The target is the stress-response A/B barrel domain-containing protein from Acrasis kona.

Target sequence: MKFVLYLLLLCAAALCVERGQLQHIVLFKYKETTTQDQKFKMMKGLVNLKDRCTKPDGKKYILAASAGLQNSGEKFDKGLEQGFVLTFSNSYDRDYFVGLNKTAPYDRVHQDYIKEVSQLVSDVLVFDFNVLLN

Starting nanobody (both chains are numbered sequentially): QVQLQESGGGLVQPGGSLRLSCAASGSIFRLLEIGWYRQAPGKQREQVATIFLRVATNYADSVKGRFTISRDNAKNTVYLQMNSLKPEDTAVYYCNAKPSLDDDDGGDSWGQGTQVTVSS

Every structure and every effect on binding described here is a computational judgment drawn from a model of the interface, not a measurement.

Trial 1. What does Phe52→Ser/Leu101→Ile do to the starting nanobody?

Result: The variant underperforms in silico, so the start remains the working design. Phe52, in CDR2, rests against target Ile114, Ser118 and Val121, while Leu101, in CDR3, meets target Leu80, Asp123 and Leu125. Serine gives up a large hydrophobic surface and isoleucine branches closer to the backbone. Either could matter, but the variant cannot be reliably placed on the target.

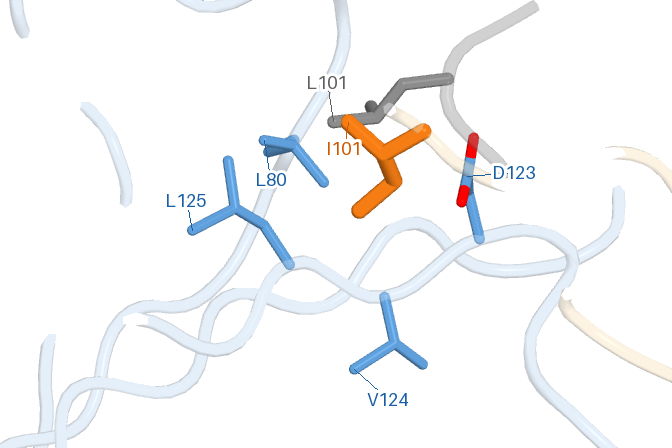
Leu101→Ile, overlaid on the earlier pose near target Leu80, Asp123 and Leu125, with the old side chain gray, the new one orange and target residues blue. Each close-up shows one of several predicted models, with close polar atoms joined by dashes; some don't hold up in repeat predictions, and the text doesn't count them.

Trial 2. How does Leu32→Val/Leu53→Val/Ser100→Thr fare?

Result: It is predicted to bind worse and is dropped. Binder Leu32, in CDR1, lies against target strand residues Asp123 and Val124, Leu53 also reaches Val124, and Ser100 grazes Asp123. Shorter valines may fall short of that strand, though the new pose is too uncertain to tell.

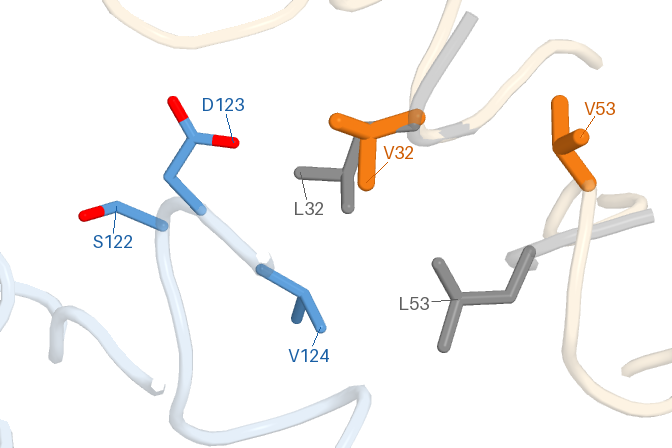
Leu32→Val and Leu53→Val, overlaid on the earlier pose beside target Ser122, Asp123 and Val124.

Trial 3. What follows from Val55→Ile in CDR2?

Result: This replacement outperforms the start in silico and gives the new working design. Like valine, isoleucine contacts target Leu100 and makes a backbone hydrogen bond to target Lys102. It also reaches target Val98, so its extra carbon probably fills this hydrophobic patch more fully.

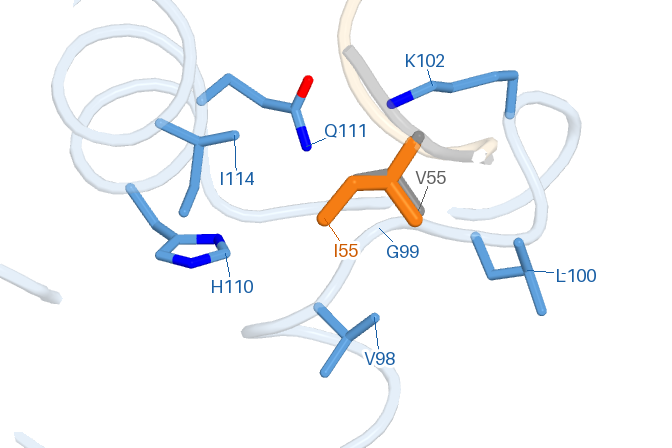
Val55→Ile among target Val98, Leu100, Lys102 and Ile114.

Trial 4. What is the effect of Leu101→Lys/Asp102→Leu in CDR3?

Result: The pair is predicted to bind better, and both replacements are kept. Lys101 retains the backbone hydrogen bond to target Asp123 but gives up leucine's packing. Where Asp102 had no lasting contact, Leu102 nestles against target Lys78, Leu80, Asp123 and Leu125 and adds its own backbone bond to Asp123. The hydrophobic anchor seems to move one position along the loop, and removing an acid near Asp123 may also help.

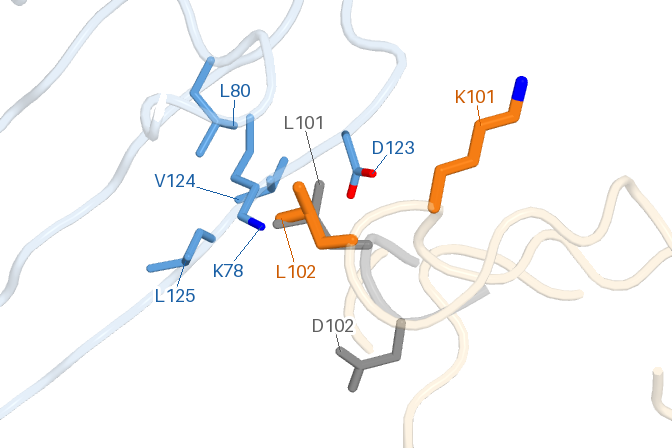
Leu101→Lys and Asp102→Leu beside target Lys78, Leu80, Asp123 and Leu125.

Trial 5. How does Phe52→Ile/Leu102→Arg compare with the working design?

Result: It underperforms badly in silico and is discarded. Two hydrophobic contacts change at once: the binder loses its ring against target Ile114 and Val121, and a charged group replaces the leucine near target Lys78 and Leu125. No dependable pose emerges, and the two effects cannot be separated.

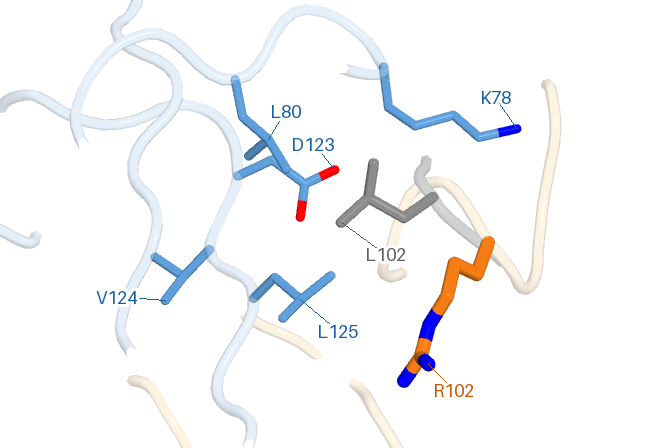
Leu102→Arg, overlaid on the earlier pose near target Lys78, Leu80, Asp123 and Leu125.

Trial 6. What happens with Phe52→Asn/Ala56→Val in CDR2?

Result: Predicted binding is far worse, and neither replacement is kept. Both original residues touch Ile114 on the target's helix. Small, polar asparagine seems a poor substitute for phenylalanine on that surface, but the model finds no clear placement to confirm this.

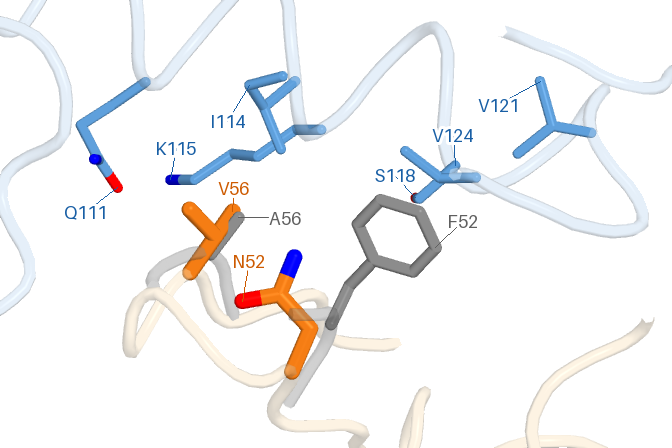
Phe52→Asn and Ala56→Val, overlaid on the earlier pose near target Ile114, Lys115, Ser118 and Val121.

Trial 7. And what of Ala56→Val/Lys98→Arg?

Result: This combination outperforms the working design in silico and replaces it. Alanine touched only target Ile114, whereas valine spans Gln111, Ile114 and Lys115 along the helix. In CDR3, Lys98 had no regular partner, and Arg98 brushes target Lys31, Ser118, Val121 and Ser122. Some contacts lapse, including binder Leu53 with target Val124 and binder Ile55 with target Leu100. Either replacement could supply the gain, but valine's acceptance here points to Asn52 as the liability in trial 6.

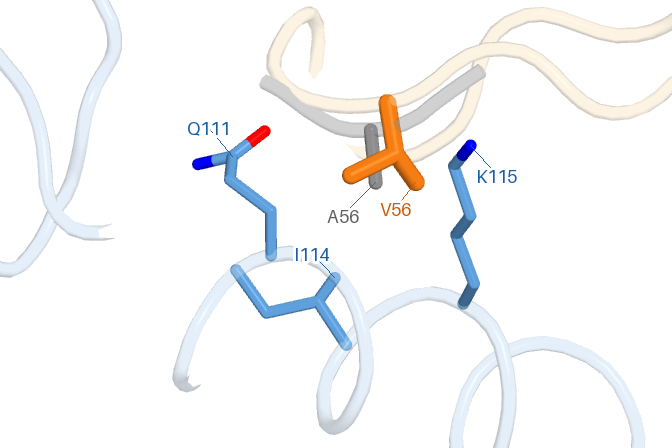
Ala56→Val beside target Gln111, Ile114 and Lys115.

Trial 8. What does Ile34→Leu/Leu53→Lys/Thr57→Ala do?

Result: The variant is predicted to bind much worse and is set aside. Binder Ile34 makes no consistent contact, Leu53 only skims target Leu100, and Thr57 skims target Lys115. Such light contacts do not explain the drop, and the variant's pose is unresolved. A change in how the binder's loops are supported is one possibility.

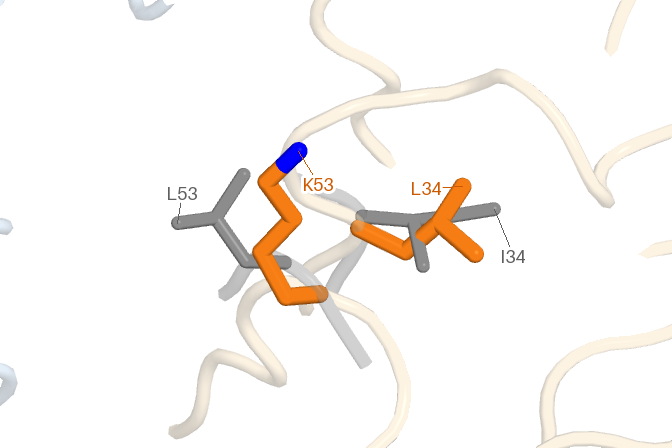
Leu53→Lys and Ile34→Leu, overlaid on the earlier pose, with no target residue close enough to draw.

Trial 9. How does Leu102→His perform on its own?

Result: It underperforms in silico, so leucine stays. Histidine still meets target Lys78, Leu80 and Asp123 and hydrogen-bonds to Asp123, but it loses Leu125. Since nothing else changes, this suggests that the site prefers an aliphatic side chain reaching Leu125 to a polar ring.

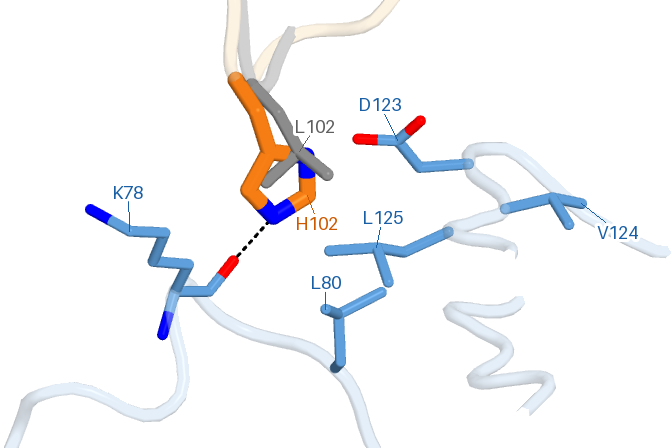
Leu102→His among target Lys78, Leu80, Asp123 and Leu125.

Trial 10. What comes of Phe29→Glu/Thr57→Ala/Asp104→Thr?

Result: Binding is predicted to be better, and all three enter the working design. Binder positions 29 and 104 stay clear of the target, and position 57 just grazes target Lys115 before and after. The new contacts arise elsewhere in CDR2: Phe52 with target Val117, Leu53 with Val124, and Arg54 with Leu100. The effect appears indirect and cannot be assigned to one replacement.

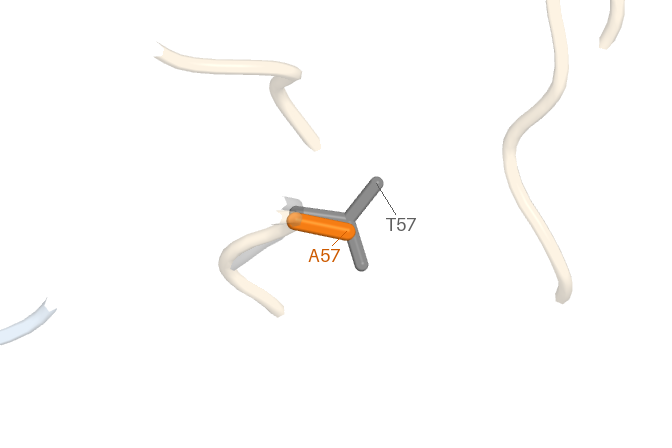
Thr57→Ala, with no target residue close enough to draw.

Trial 11. What does Val56→Tyr change?

Result: It performs about the same in silico, and valine is retained. Tyrosine keeps target Ile114 and Lys115 but loses Gln111, while binder Lys64 comes near the similarly charged target Lys115. The position apparently has room for a ring without benefiting from one.

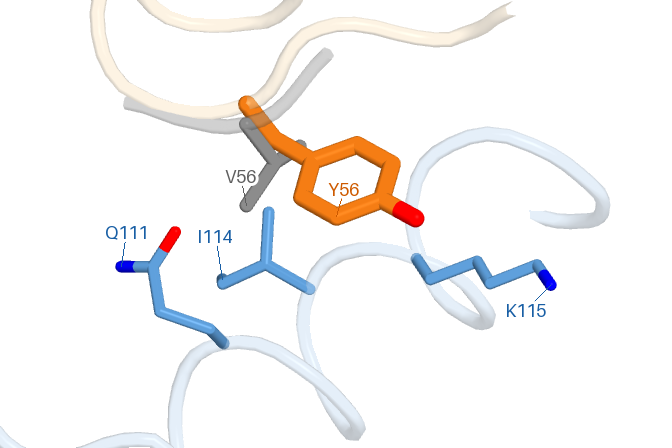
Val56→Tyr beside target Gln111, Ile114 and Lys115.

Trial 12. How does Leu32→Phe/Arg98→Pro fare?

Result: The pair underperforms by a wide margin in silico and is dropped. In the working design, Arg98 now hydrogen-bonds to the backbone of target Ser122, which proline cannot do. Position 32 shifts from target Asp123 to Ser122, and binder Phe52 loses target Val117, although binder Leu102 picks up target Leu80. The lost bond and the bulkier Phe32 may both unsettle the fit along the strand.

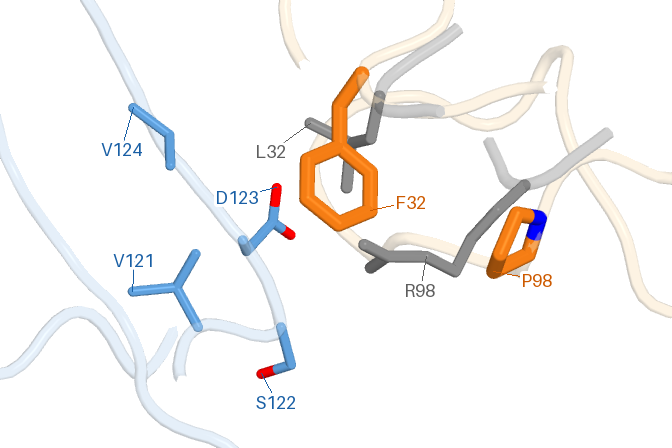
Leu32→Phe and Arg98→Pro near target Val121, Ser122, Asp123 and Val124.

Trial 13. What is the outcome of Leu53→Thr/Arg54→Tyr/Arg98→Lys?

Result: It is predicted to bind far worse, leaving the working design unchanged. Tyr54 preserves the contact with target Leu100, but Thr53 no longer reaches target Val124, and Lys98 loses the bond to target Ser122. Binder Phe52 and Val56 also lose target Val117 and Gln111, respectively. Positive charge alone seems insufficient for the Ser122 bond, which may need arginine's longer, forked side chain.

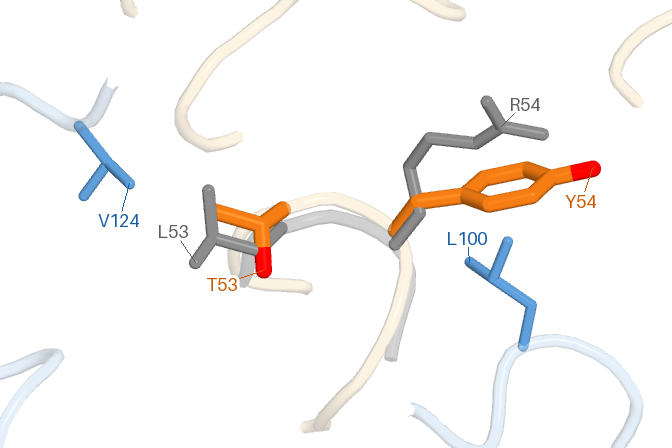
Arg54→Tyr and Leu53→Thr near target Leu100 and Val124.

Trial 14. What about Arg98→Phe/Leu102→Asp?

Result: The variant underperforms severely in silico and is not kept. Phenylalanine has no side-chain donor for the bond to target Ser122, and aspartate puts a negative charge where leucine lay against target Asp123 and Leu125. Both are plausible costs, although no trustworthy pose is available to show them.

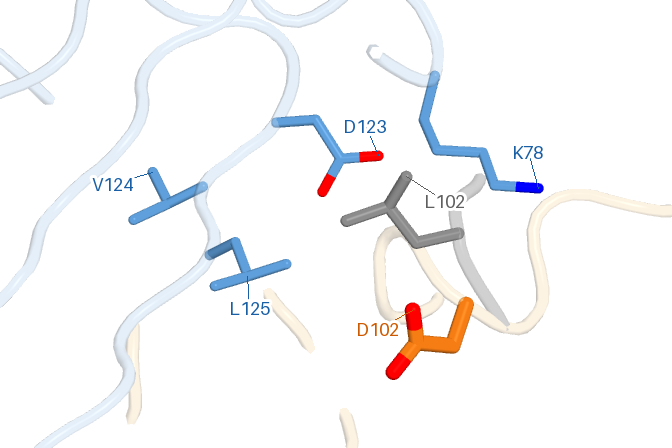
Leu102→Asp, overlaid on the earlier pose near target Lys78, Asp123 and Leu125.

Trial 15. What follows from Phe52→Met/Arg54→Ala?

Result: Predicted binding is worse, so both are rejected. Methionine meets target Ser118 and Gln119, leaving the Ile114, Val117 and Val121 cluster that phenylalanine covered. Ala54 hardly reaches target Leu100. Binder Leu53 gains target Ile114 and Ser118, but binder Asn58 loses its hydrogen bond to Ser118. A flexible chain may seat CDR2 less well than a flat ring, though the shortening at 54 could also contribute.

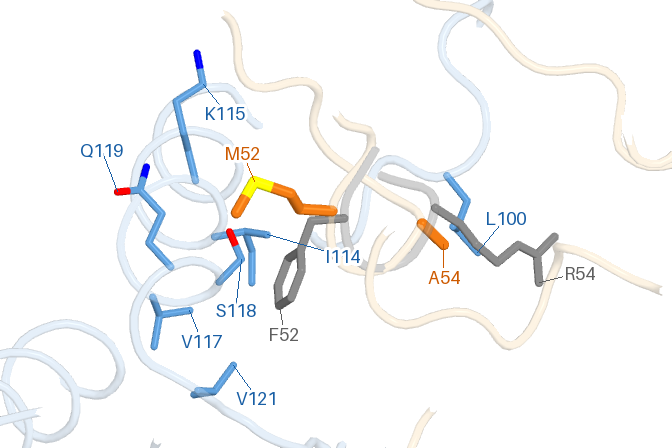
Phe52→Met and Arg54→Ala near target Leu100, Ile114, Ser118 and Gln119.

Trial 16. How does Leu32→Pro/Phe52→Trp/Val56→Leu compare?

Result: In silico it underperforms heavily and is discarded. Tryptophan keeps phenylalanine's contacts and adds target Val124, but Pro32 scarcely meets target Asp123, and Leu56 loses target Gln111. Binder Arg54 leaves target Leu100, and Arg98 loses its Ser122 bond. Binder Arg98 and Lys64 also approach target Lys31 and Lys115, respectively, where repulsion is possible. With so many changes, tryptophan itself cannot be judged.

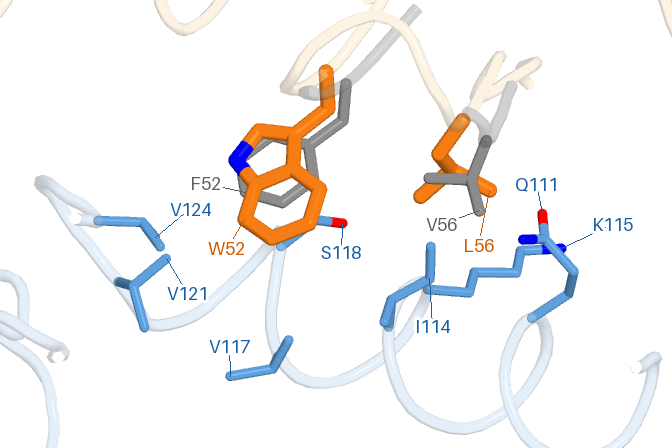
Phe52→Trp and Val56→Leu near target Ile114, Lys115, Val117, Val121 and Val124.

Trial 17. What does Glu29→Ser/Lys101→Leu/Leu102→Ala do?

Result: It is predicted to bind much worse and is not adopted. Position 29 remains away from the target. Leu101 keeps the backbone bond to target Asp123 and adds packing there, but Ala102 loses all of leucine's contacts. Binder Leu32 gains target Val124, while Arg98 gives up its Ser122 bond and nears target Lys31. Leucine at 101 apparently cannot make up for these losses.

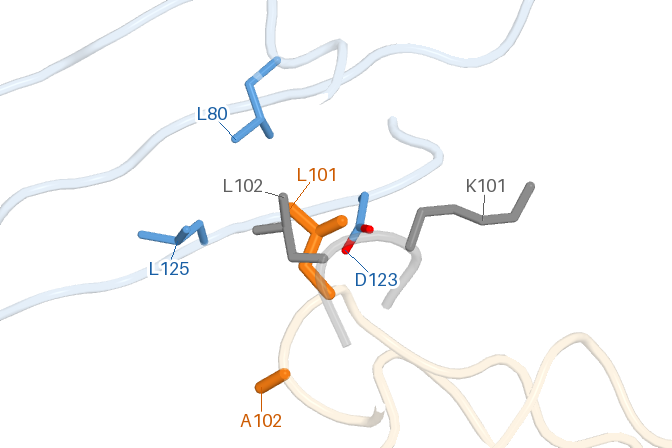
Leu102→Ala and Lys101→Leu near target Leu80, Asp123 and Leu125, with the earlier binder overlaid on the new pose.

Trial 18. What is the effect of Ser100→His in CDR3?

Result: This single replacement greatly underperforms in silico, and serine stays. Serine hydrogen-bonds to target Asp123, whereas histidine leans against it and bonds to the backbone of target Val124. Binder Leu32 and Lys101 gain some packing, but Leu102 loses its packing against Asp123, and Arg98 loses its Ser122 bond and approaches target Lys31. The larger ring probably displaces CDR3 from its fit along the strand.

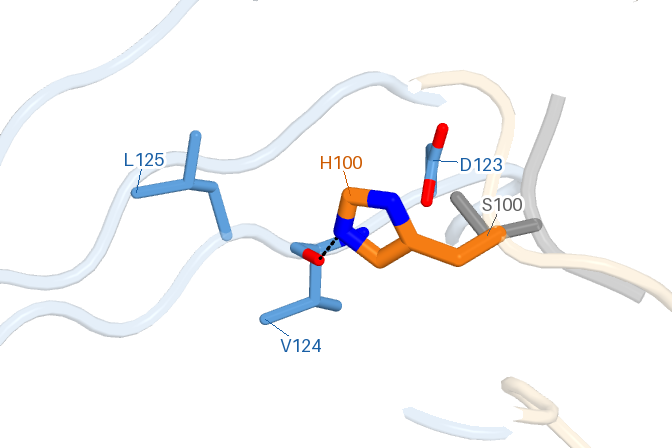
Ser100→His beside target Asp123, Val124 and Leu125.

The best design overall is the working design from trial 10, carrying Phe29→Glu/Val55→Ile/Ala56→Val/Thr57→Ala/Lys98→Arg/Leu101→Lys/Asp102→Leu/Asp104→Thr. It is predicted to bind far better than the start, with a confidently modelled interface.

Final sequence: QVQLQESGGGLVQPGGSLRLSCAASGSIERLLEIGWYRQAPGKQREQVATIFLRIVANYADSVKGRFTISRDNAKNTVYLQMNSLKPEDTAVYYCNARPSKLDTDGGDSWGQGTQVTVSS

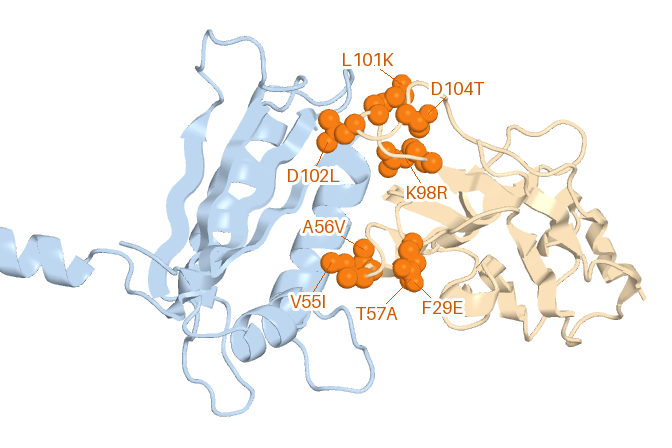
The final complex, with the target pale blue, the binder pale orange and side chains that differ from the start shown as orange spheres.

The predictions favor a binder that holds two neighboring surfaces of this target. On the helix and nearby loops, they favor CDR2 with phenylalanine at 52 over target Ile114, Val117 and Val121, isoleucine at 55 near target Leu100, and valine at 56, where tyrosine is also tolerated. Binder Leu53 and Arg54 add packing, and Asn58 bonds to target Ser118.

Along the target's Ser122 to Leu125 strand, they favor hydrogen bonds backed by a hydrophobic anchor. Binder Arg98 bonds to the Ser122 backbone, a small Ser100 bonds to Asp123, and the backbones of 101 and 102 also hold Asp123. Leu102 covers target Lys78 and Leu125, with Leu32 alongside Asp123.

The clearest things to avoid are histidine at binder position 100 or 102, each tested alone. Combined replacements also argue, less directly, against losing the ring at 52, placing a small or charged residue at 102, replacing Leu32, Leu53 or Arg98, and pushing positive side chains toward target Lys31.